A tyrosine on one of the target's helices marked this binding site, with an acidic loop to one side and, to the other, a tryptophan and a patch of aliphatic side chains. The target was a histidine kinase-like ATPase domain-containing protein from Aneurinibacillus, possibly just one domain of it, and the binder was an 88-residue miniprotein. All structures, and every verdict on whether an edit helped, hurt or made no difference, were computed rather than measured.

Target sequence: MLTYDFHNMAKENVKSYVELILRDLRSELSLQEECLLHYSLQLGIWEILINIIDHSPKAAANCHTHITIRWTDSDIVLKITNRDSGFDWRKCLMTGLPSPAQQRGRGLYIIQSISKHFTFDENGESANITFARK

Starting binder: MSSGTIVRVRAEGYLFTFDLKTGTATLEPDPDAPDEFEPDPEELEPLIILFIEYFYMLLEMYADDEEKKKALKKSIEDFKEELEKLRQ

Predicted complex (target, then binder):
Amino acid sequence: MLTYDFHNMAKENVKSYVELILRDLRSELSLQEECLLHYSLQLGIWEILINIIDHSPKAAANCHTHITIRWTDSDIVLKITNRDSGFDWRKCLMTGLPSPAQQRGRGLYIIQSISKHFTFDENGESANITFARK
Amino acid sequence: MSSGTIVRVRAEGYLFTFDLKTGTATLEPDPDAPDEFEPDPEELEPLIILFIEYFYMLLEMYADDEEKKKALKKSIEDFKEELEKLRQ
Repeated sequence: MLTYDFHNMAKENVKSYVELILRDLRSELSLQEECLLHYSLQLGIWEILINIIDHSPKAAANCHTHITIRWTDSDIVLKITNRDSGFDWRKCLMTGLPSPAQQRGRGLYIIQSISKHFTFDENGESANITFARK
Repeated sequence: MSSGTIVRVRAEGYLFTFDLKTGTATLEPDPDAPDEFEPDPEELEPLIILFIEYFYMLLEMYADDEEKKKALKKSIEDFKEELEKLRQ
């Protein structure tokens, strides 16, 4: 199981966070960079972190994002929890399909399309995302 | 076999290739796909859409790199053009 704790996430740091996670996943799972799973994880993790930053009610300075990644032979499961849960995952999905000019809402829609499961807890504080390993 | 920053993604019998140096992006049948593989436009359209979104992610990721941004914008336009051809 992998665990990450990001404090005060800023948009300019997301690239480094995503690469850190992918590097660890490549090492732990012998994940090939050319497979769709690697691309899906990269895009999915990116969109998740960007949505947290863009839709947090407070500046990132007060945010704590906790990420756990576990896996089986068939699945990789990410759980993402924001400590200062002004962010509501369910509310972002309920705004409907965004126009091409509205890139922020597209991220969660993309995650739904590339994941096996994408669910939220009742408070919208935690997201659970499952990718098929094949 | 990278001669720069080359991204390769294999999916559903297709091979996506993107060269961050030249801005060249292709999506074609994977030469290692099984012999019985038959291209399916209905499978190809969602992949093209997904890679366009991947390019938009990279534009944000490389916001301070004008050469990569130029290459990415070219690839987005090329893939949008291919998407339009599939829909005709």

That tyrosine was Y39. At the start, binder V9 on the first strand and L50 and Y54 on the first helix lay against it. The strand also met target E34 and L36, while binder M57, E60 and M61, farther along the helix, reached target W46. Each round edited the incumbent, meaning the best design so far, and was compared with it.

## Round 1: T5R and V7R

With T5R and V7R, predicted affinity was higher. Neither binder T5, in a loop, nor V7, on the first strand, had held a steady contact. Both arginines formed salt bridges with target E33, and R7 also rested against E33 and E34. Elsewhere, binder F51 took over from A11 in touching target L36. Long, positive side chains plausibly suited the acidic loop, though their contributions could not be separated. Both edits were carried forward.

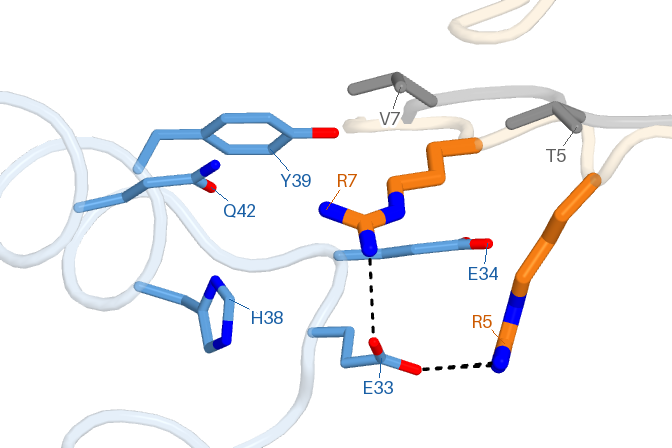
T5R and V7R near target E33, E34 and Y39, with old side chains in gray, new ones in orange and target residues in blue. Dashes in these pictures mark polar contacts in a single prediction; a bond that most other predictions lack is treated as absent in the text.

## Round 2: M57F and M61Q

M57F and M61Q made a far poorer predicted binder. In the incumbent, M57 lay against target Q42, L43 and W46, and M61 against target K15 and W46. The variant could not be placed reliably, so its contacts were unknown. Flexible, nonpolar methionine can mould itself around a tryptophan ring, and a rigid phenylalanine or a polar glutamine may have fitted less well. Both methionines stayed.

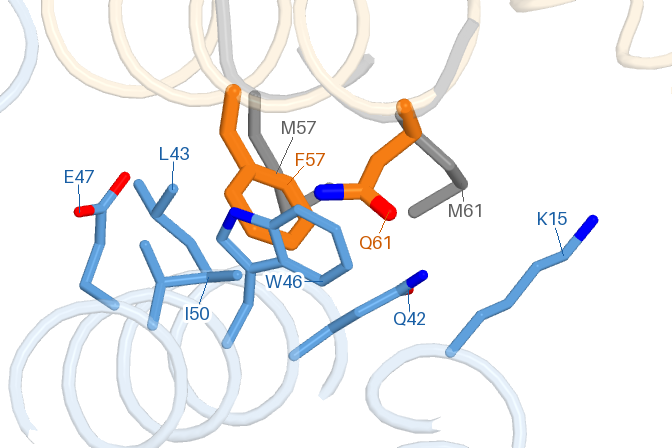
M57F and M61Q laid onto the earlier design's pose, beside target K15, Q42, L43 and W46.

## Round 3: E53D and Y54L

Predicted affinity was much lower after E53D and Y54L. Binder E53 had paired with target R106 and touched I110, while binder Y54 had covered target Y39 and Q42, hydrogen bonding to the latter. No dependable pose emerged for the variant. Aspartate keeps the charge with less reach, and leucine lacks both ring and hydroxyl, so either edit could have been responsible. Neither was kept.

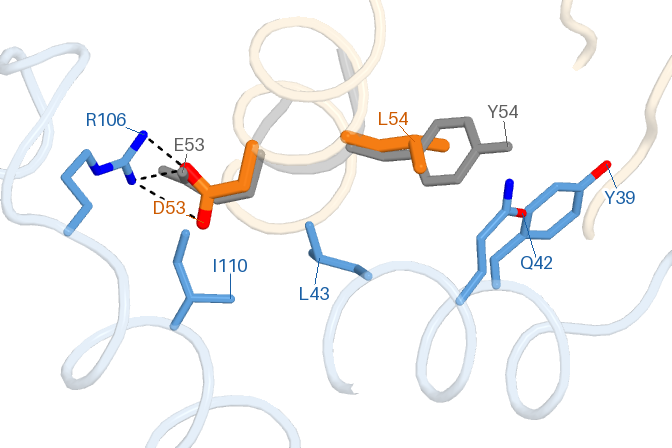
E53D and Y54L with target Y39, Q42, R106 and I110.

## Round 4: R5K, E53K and Y56F

The combination of R5K, E53K and Y56F lowered predicted affinity, and the incumbent stood. Binder R5 had been bridged to target E33, and binder E53 to target R106, whereas Y56 had no stable partner. The variant's binding mode was uncertain. Reversing the charge near R106 was one possible cause, but so were a poorer fit against target I110 and the loss of arginine's broad hydrogen-bonding group at binder position 5.

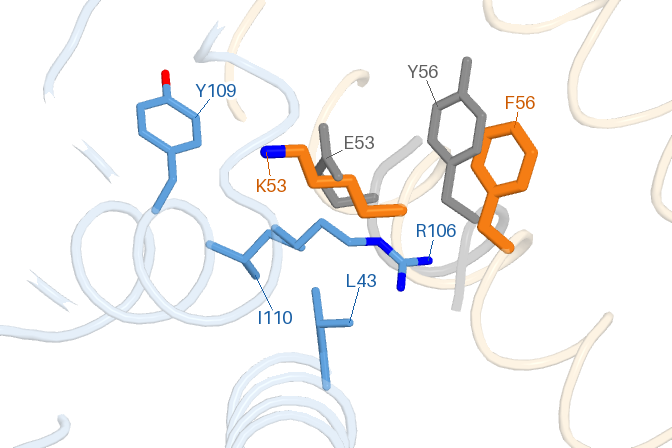
E53K and Y56F near target L43, R106, Y109 and I110.

## Round 5: R8K and Y54I

R8K with Y54I gave a better predicted binder, which became the incumbent. Binder position 8 only grazed target E34, before and after. I54 kept the contact with target Y39, gave up Q42 and its hydrogen bond, and reached L43, a natural partner for an aliphatic side chain.

Elsewhere, binder V9 gained target C35, and binder M61 gained a backbone hydrogen bond with target K15. Against that, binder R7 lost its salt bridge, and binder L47 and F51 parted from target L36 and Y39, respectively. The new nonpolar packing may have helped, but so mixed an exchange offered no single explanation.

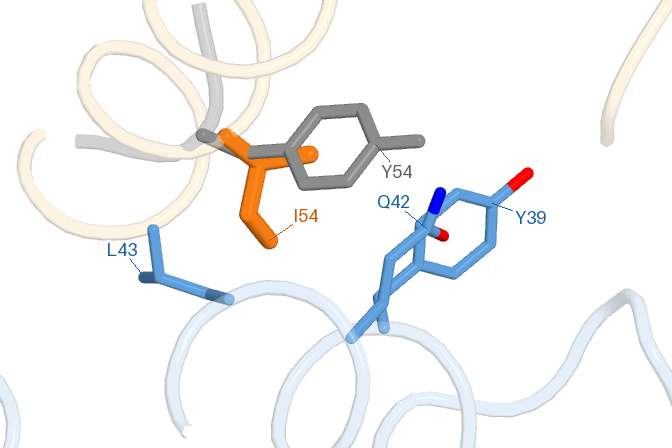
Y54I among target Y39, Q42 and L43.

## Round 6: S2R and V9M

After S2R and V9M, predicted affinity was far lower, and both were dropped. Binder position 2 had no lasting contact in either form, and M9 touched target C35, L36 and Y39 just as valine had. Binder F51, however, lost target L36, and binder M61 lost its backbone hydrogen bond. The longer methionine may have nudged its neighbours out of place, although the contacts hardly explained so large a fall.

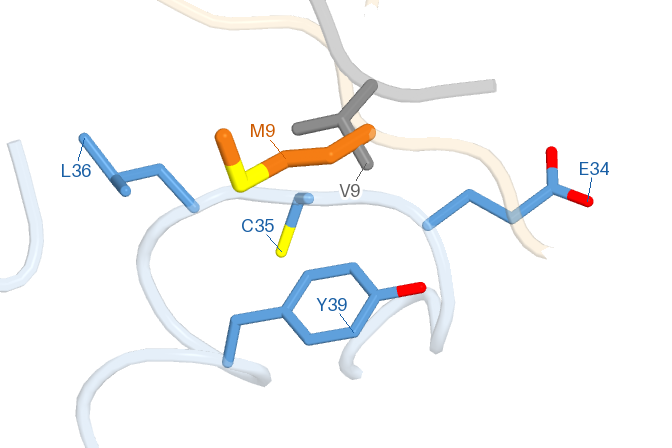
V9M beside target E34, C35, L36 and Y39.

## Round 7: V9R and F51W

The variant carrying V9R and F51W was a much poorer predicted binder. Binder V9 had nestled among target C35, L36 and Y39, with binder F51 also against L36. The new side chains could not be located with confidence. A charge in this largely nonpolar spot would probably be costly, and the larger tryptophan might have crowded it. The incumbent was unchanged.

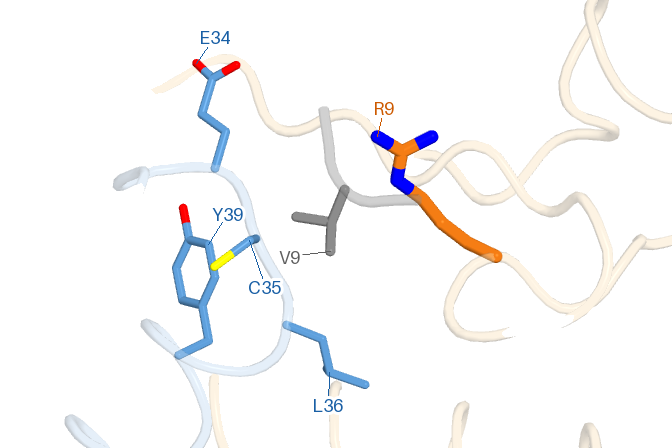
V9R superimposed on the earlier design's pose, with target C35, L36 and Y39.

## Round 8: S2D, L50F and L58V

S2D, L50F and L58V together sent predicted affinity sharply lower. In the incumbent, L50 touched target I114, L58 brushed target Q42, and S2 had no regular contact. The variant yielded no trustworthy complex. Position 50 was the most engaged of these, making the bulk of phenylalanine a reasonable but unproven suspect. None of the edits went forward.

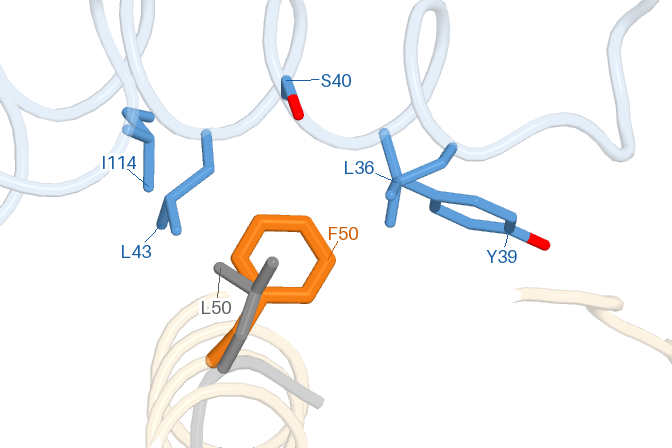
L50F with target L36, Y39, S40, L43 and I114.

## Round 9: L50V and F51E

A far poorer predicted binder resulted from L50V and F51E, and it was set aside. The binder adopted a different pose, in which V50 met target R106, Y109 and I110, whereas leucine had met I114. Binder F51 had leaned on target L36, but E51 found no steady partner. Shrinking one hydrophobic side chain and charging the next likely removed support for the earlier orientation.

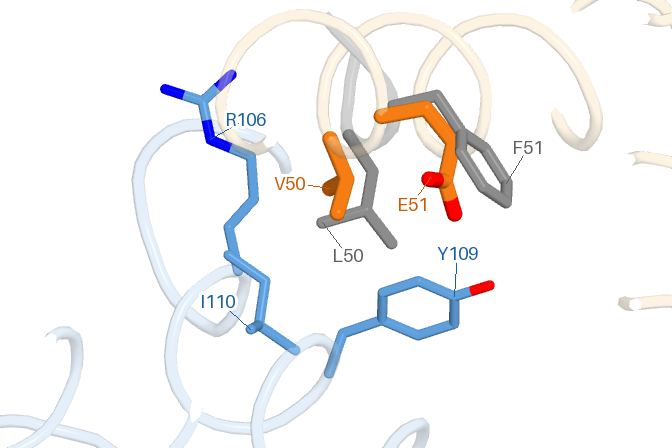
L50V and F51E, with the old binder laid onto the new pose, near target R106, Y109 and I110.

## Round 10: V9I, F18W and E53R

V9I, F18W and E53R raised predicted affinity, and all were adopted. Binder I9 preserved valine's contacts and added target E34. On the second strand, W18 lay against target Y39 as phenylalanine had. Binder R53 still touched target I110, but the salt bridge with R106 gave way to a close approach of like charges.

That salt bridge was evidently dispensable here, which also cast doubt on charge reversal as the whole explanation for round 4. Extra packing around target Y39 may have compensated, but no edit was tested alone.

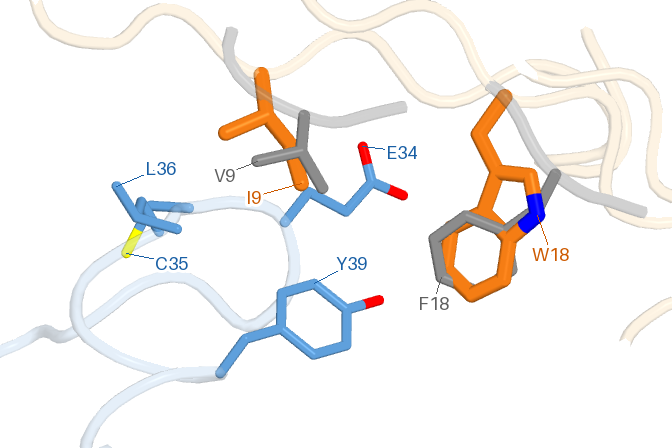
V9I and F18W around target E34, C35, L36 and Y39.

## Round 11: K8R and I9V

Restoring two starting residues, through K8R and I9V, produced a better predicted binder and a new incumbent. Where K8 had only skimmed target E34, R8 made a hydrogen bond to it involving the backbone. V9 reached target E34, C35, L36 and Y39, just as isoleucine had. The binder's strand may have settled more snugly along the loop, and isoleucine's extra carbon appeared unnecessary.

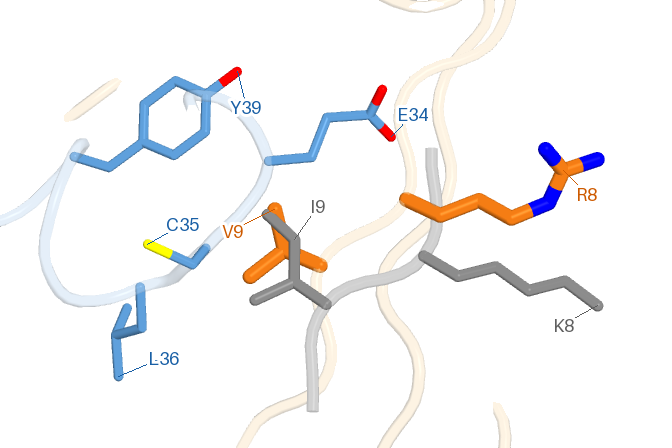
K8R and I9V alongside target E34, C35, L36 and Y39.

## Round 12: W18E, R53M and I54Y

With W18E, R53M and I54Y, predicted affinity was higher, and the edits were retained. Binder E18 replaced ring packing on target Y39 with a hydrogen bond. Binder R53 had by now been hydrogen bonded to the backbone of target P100; M53 gave that up, kept I110 and added L43. Binder Y54 stayed on target Y39 but lacked isoleucine's contact with L43.

The pose shifted as well. Binder R7 regained its salt bridge with target E33 and binder F16 reached Y39, while binder E60 and M61 left target W46 and Q42, respectively. Methionine plausibly suited the aliphatic patch and removed a positive charge from near target R106, but the gain belonged to the whole set.

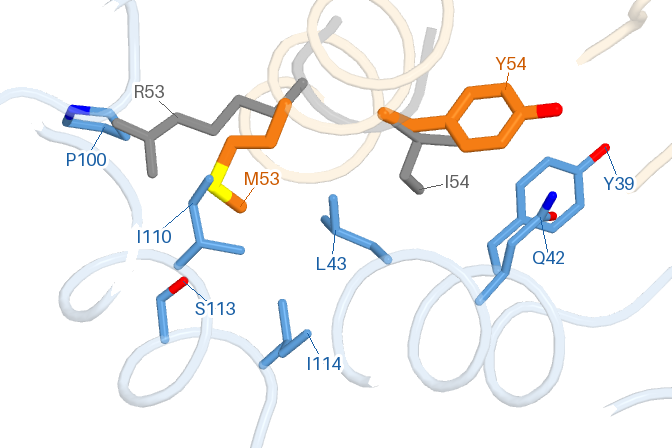
R53M and I54Y with target Y39, L43, P100 and I110.

## Round 13: F16R, E18K and Y54A

F16R, E18K and Y54A left predicted affinity far lower. Each replaced binder residue had engaged target Y39, F16 and Y54 by packing and E18 by a hydrogen bond. The variant had no reliable placement. Stripping away aromatic rings and a hydrogen-bond acceptor probably dismantled the tyrosine's surroundings. The incumbent remained.

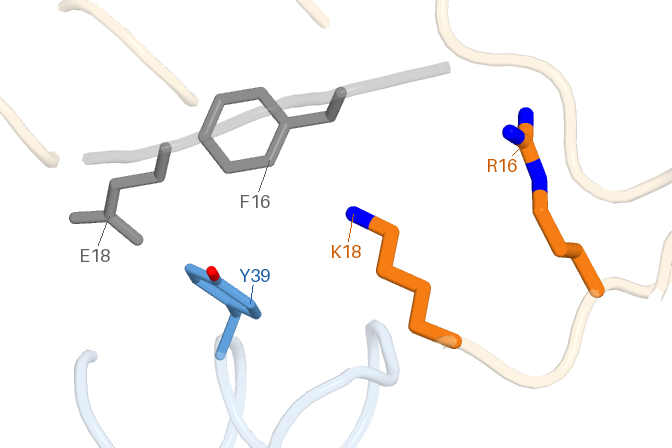
F16R and E18K laid onto the earlier design's pose, next to target Y39.

## Round 14: L59M, E60D and Y62E

Predicted affinity was essentially unchanged by L59M, E60D and Y62E, so they were not carried forward. Binder position 59 had no steady contact either way. D60 formed a salt bridge with target R106, where E60 had only brushed W46. Binder E62 exchanged tyrosine's packing on target K15 for a salt bridge, and binder M61 lost its contact with that lysine. Exposed ion pairs compete with water, and these may only have offset the lost packing.

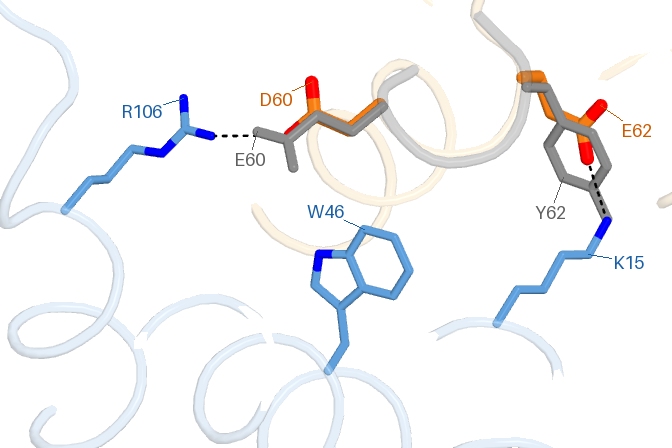
E60D and Y62E near target K15, W46 and R106.

## Round 15: M53E and Y54L

Pairing M53E with Y54L gave a much poorer predicted binder, which was discarded. Binder M53 had spanned target L43 and I110, and binder Y54 had rested on Y39; where their replacements sat was unresolved. Glutamate at 53 had served in earlier incumbents, but may have matched the patch less well than methionine. Leucine at 54 had also featured in round 3, hinting that it was no substitute for isoleucine or tyrosine, though it was not isolated in either round.

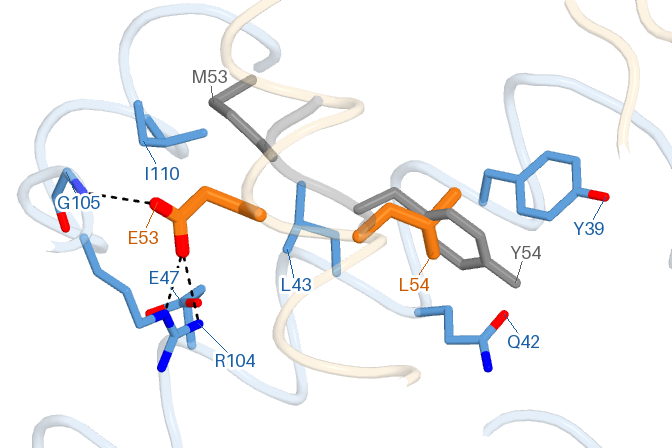
M53E and Y54L beside target Y39, Q42, L43 and I110.

## Round 16: R8E, Y54H and Y56D

Under R8E, Y54H and Y56D, predicted affinity fell steeply, and the incumbent held. Binder E8 lost the backbone hydrogen bond with target E34 and scarcely reached that residue. H54 still met target Y39, while D56 lost tyrosine's faint contact with target R106. An acid beside the acidic loop, or a smaller and more polar ring on Y39, may have hurt, but these modest contact changes explained the drop only in part.

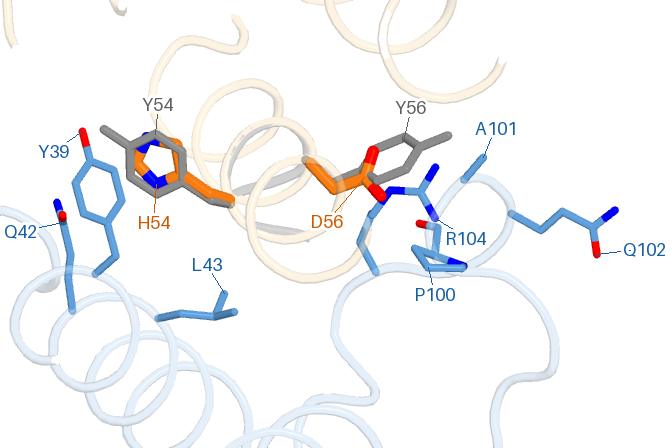
Y54H and Y56D with target Y39, Q42, L43 and R104.

## Round 17: F16R and M57S

F16R plus M57S was a far poorer predicted binder and was not kept. Binder F16 had bordered target Y39, and binder M57 had lain across target Q42, L43 and W46. No convincing arrangement was found for the variant. Serine was probably too short and polar to replace methionine, and arginine may have been a poor exchange for the ring. Either could have accounted for the loss.

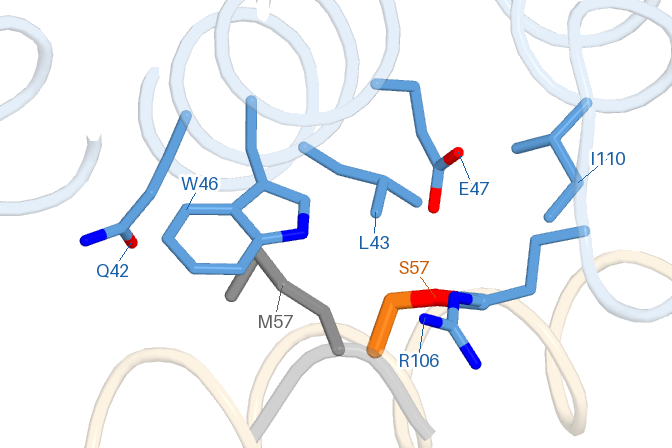
M57S near target Q42, L43 and W46.

## The overall best design

The best design was the incumbent from round 12, a far better predicted binder than the start. Its net edits were T5R, V7R, F18E and E53M, and its interface was modelled with confidence.

Final binder: MSSGRIRRVRAEGYLFTEDLKTGTATLEPDPDAPDEFEPDPEELEPLIILFIMYFYMLLEMYADDEEKKKALKKSIEDFKEELEKLRQ

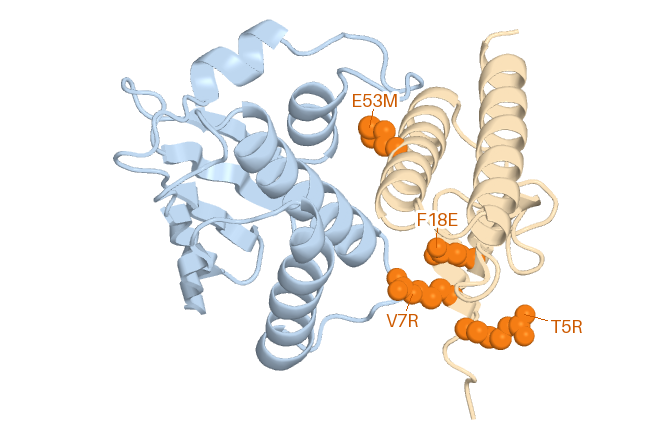
The whole final complex, with the target in pale blue, the binder in pale orange and side chains that differ from the start as orange spheres.

## What the target wanted

Along the target's acidic loop, the predictions favored arginines: binder R7 paired with E33, and R8 made a backbone hydrogen bond with E34. Binder R5 arrived with R7 but was not part of the final interface. Around target L36 and Y39, they favored a compact, beta-branched residue at binder position 9, supported by nonpolar A11, L47 and F51. Binder F16, a hydrogen-bonding glutamate at 18 and tyrosine at 54 completed the setting for Y39, with isoleucine also workable at 54. Farther along the binder's helix, flexible nonpolar side chains were preferred, with M53 on target L43 and I110, and M57 and M61 on target W46.

The warnings all came from combined edits, so none was certain for a single position. The predictions disfavored variants with long side chains at binder position 9, an acid at 8 or 51, positive charge at 16 or 18, a size change at 50, leucine, alanine or histidine at 54, or replacements for M57 and M61. Extra salt bridges to target K15 and R106 brought no net predicted gain. Overall, the predictions favored closely fitted, mostly nonpolar packing from target L36 through Y39 to W46, with positive charge facing the acidic loop.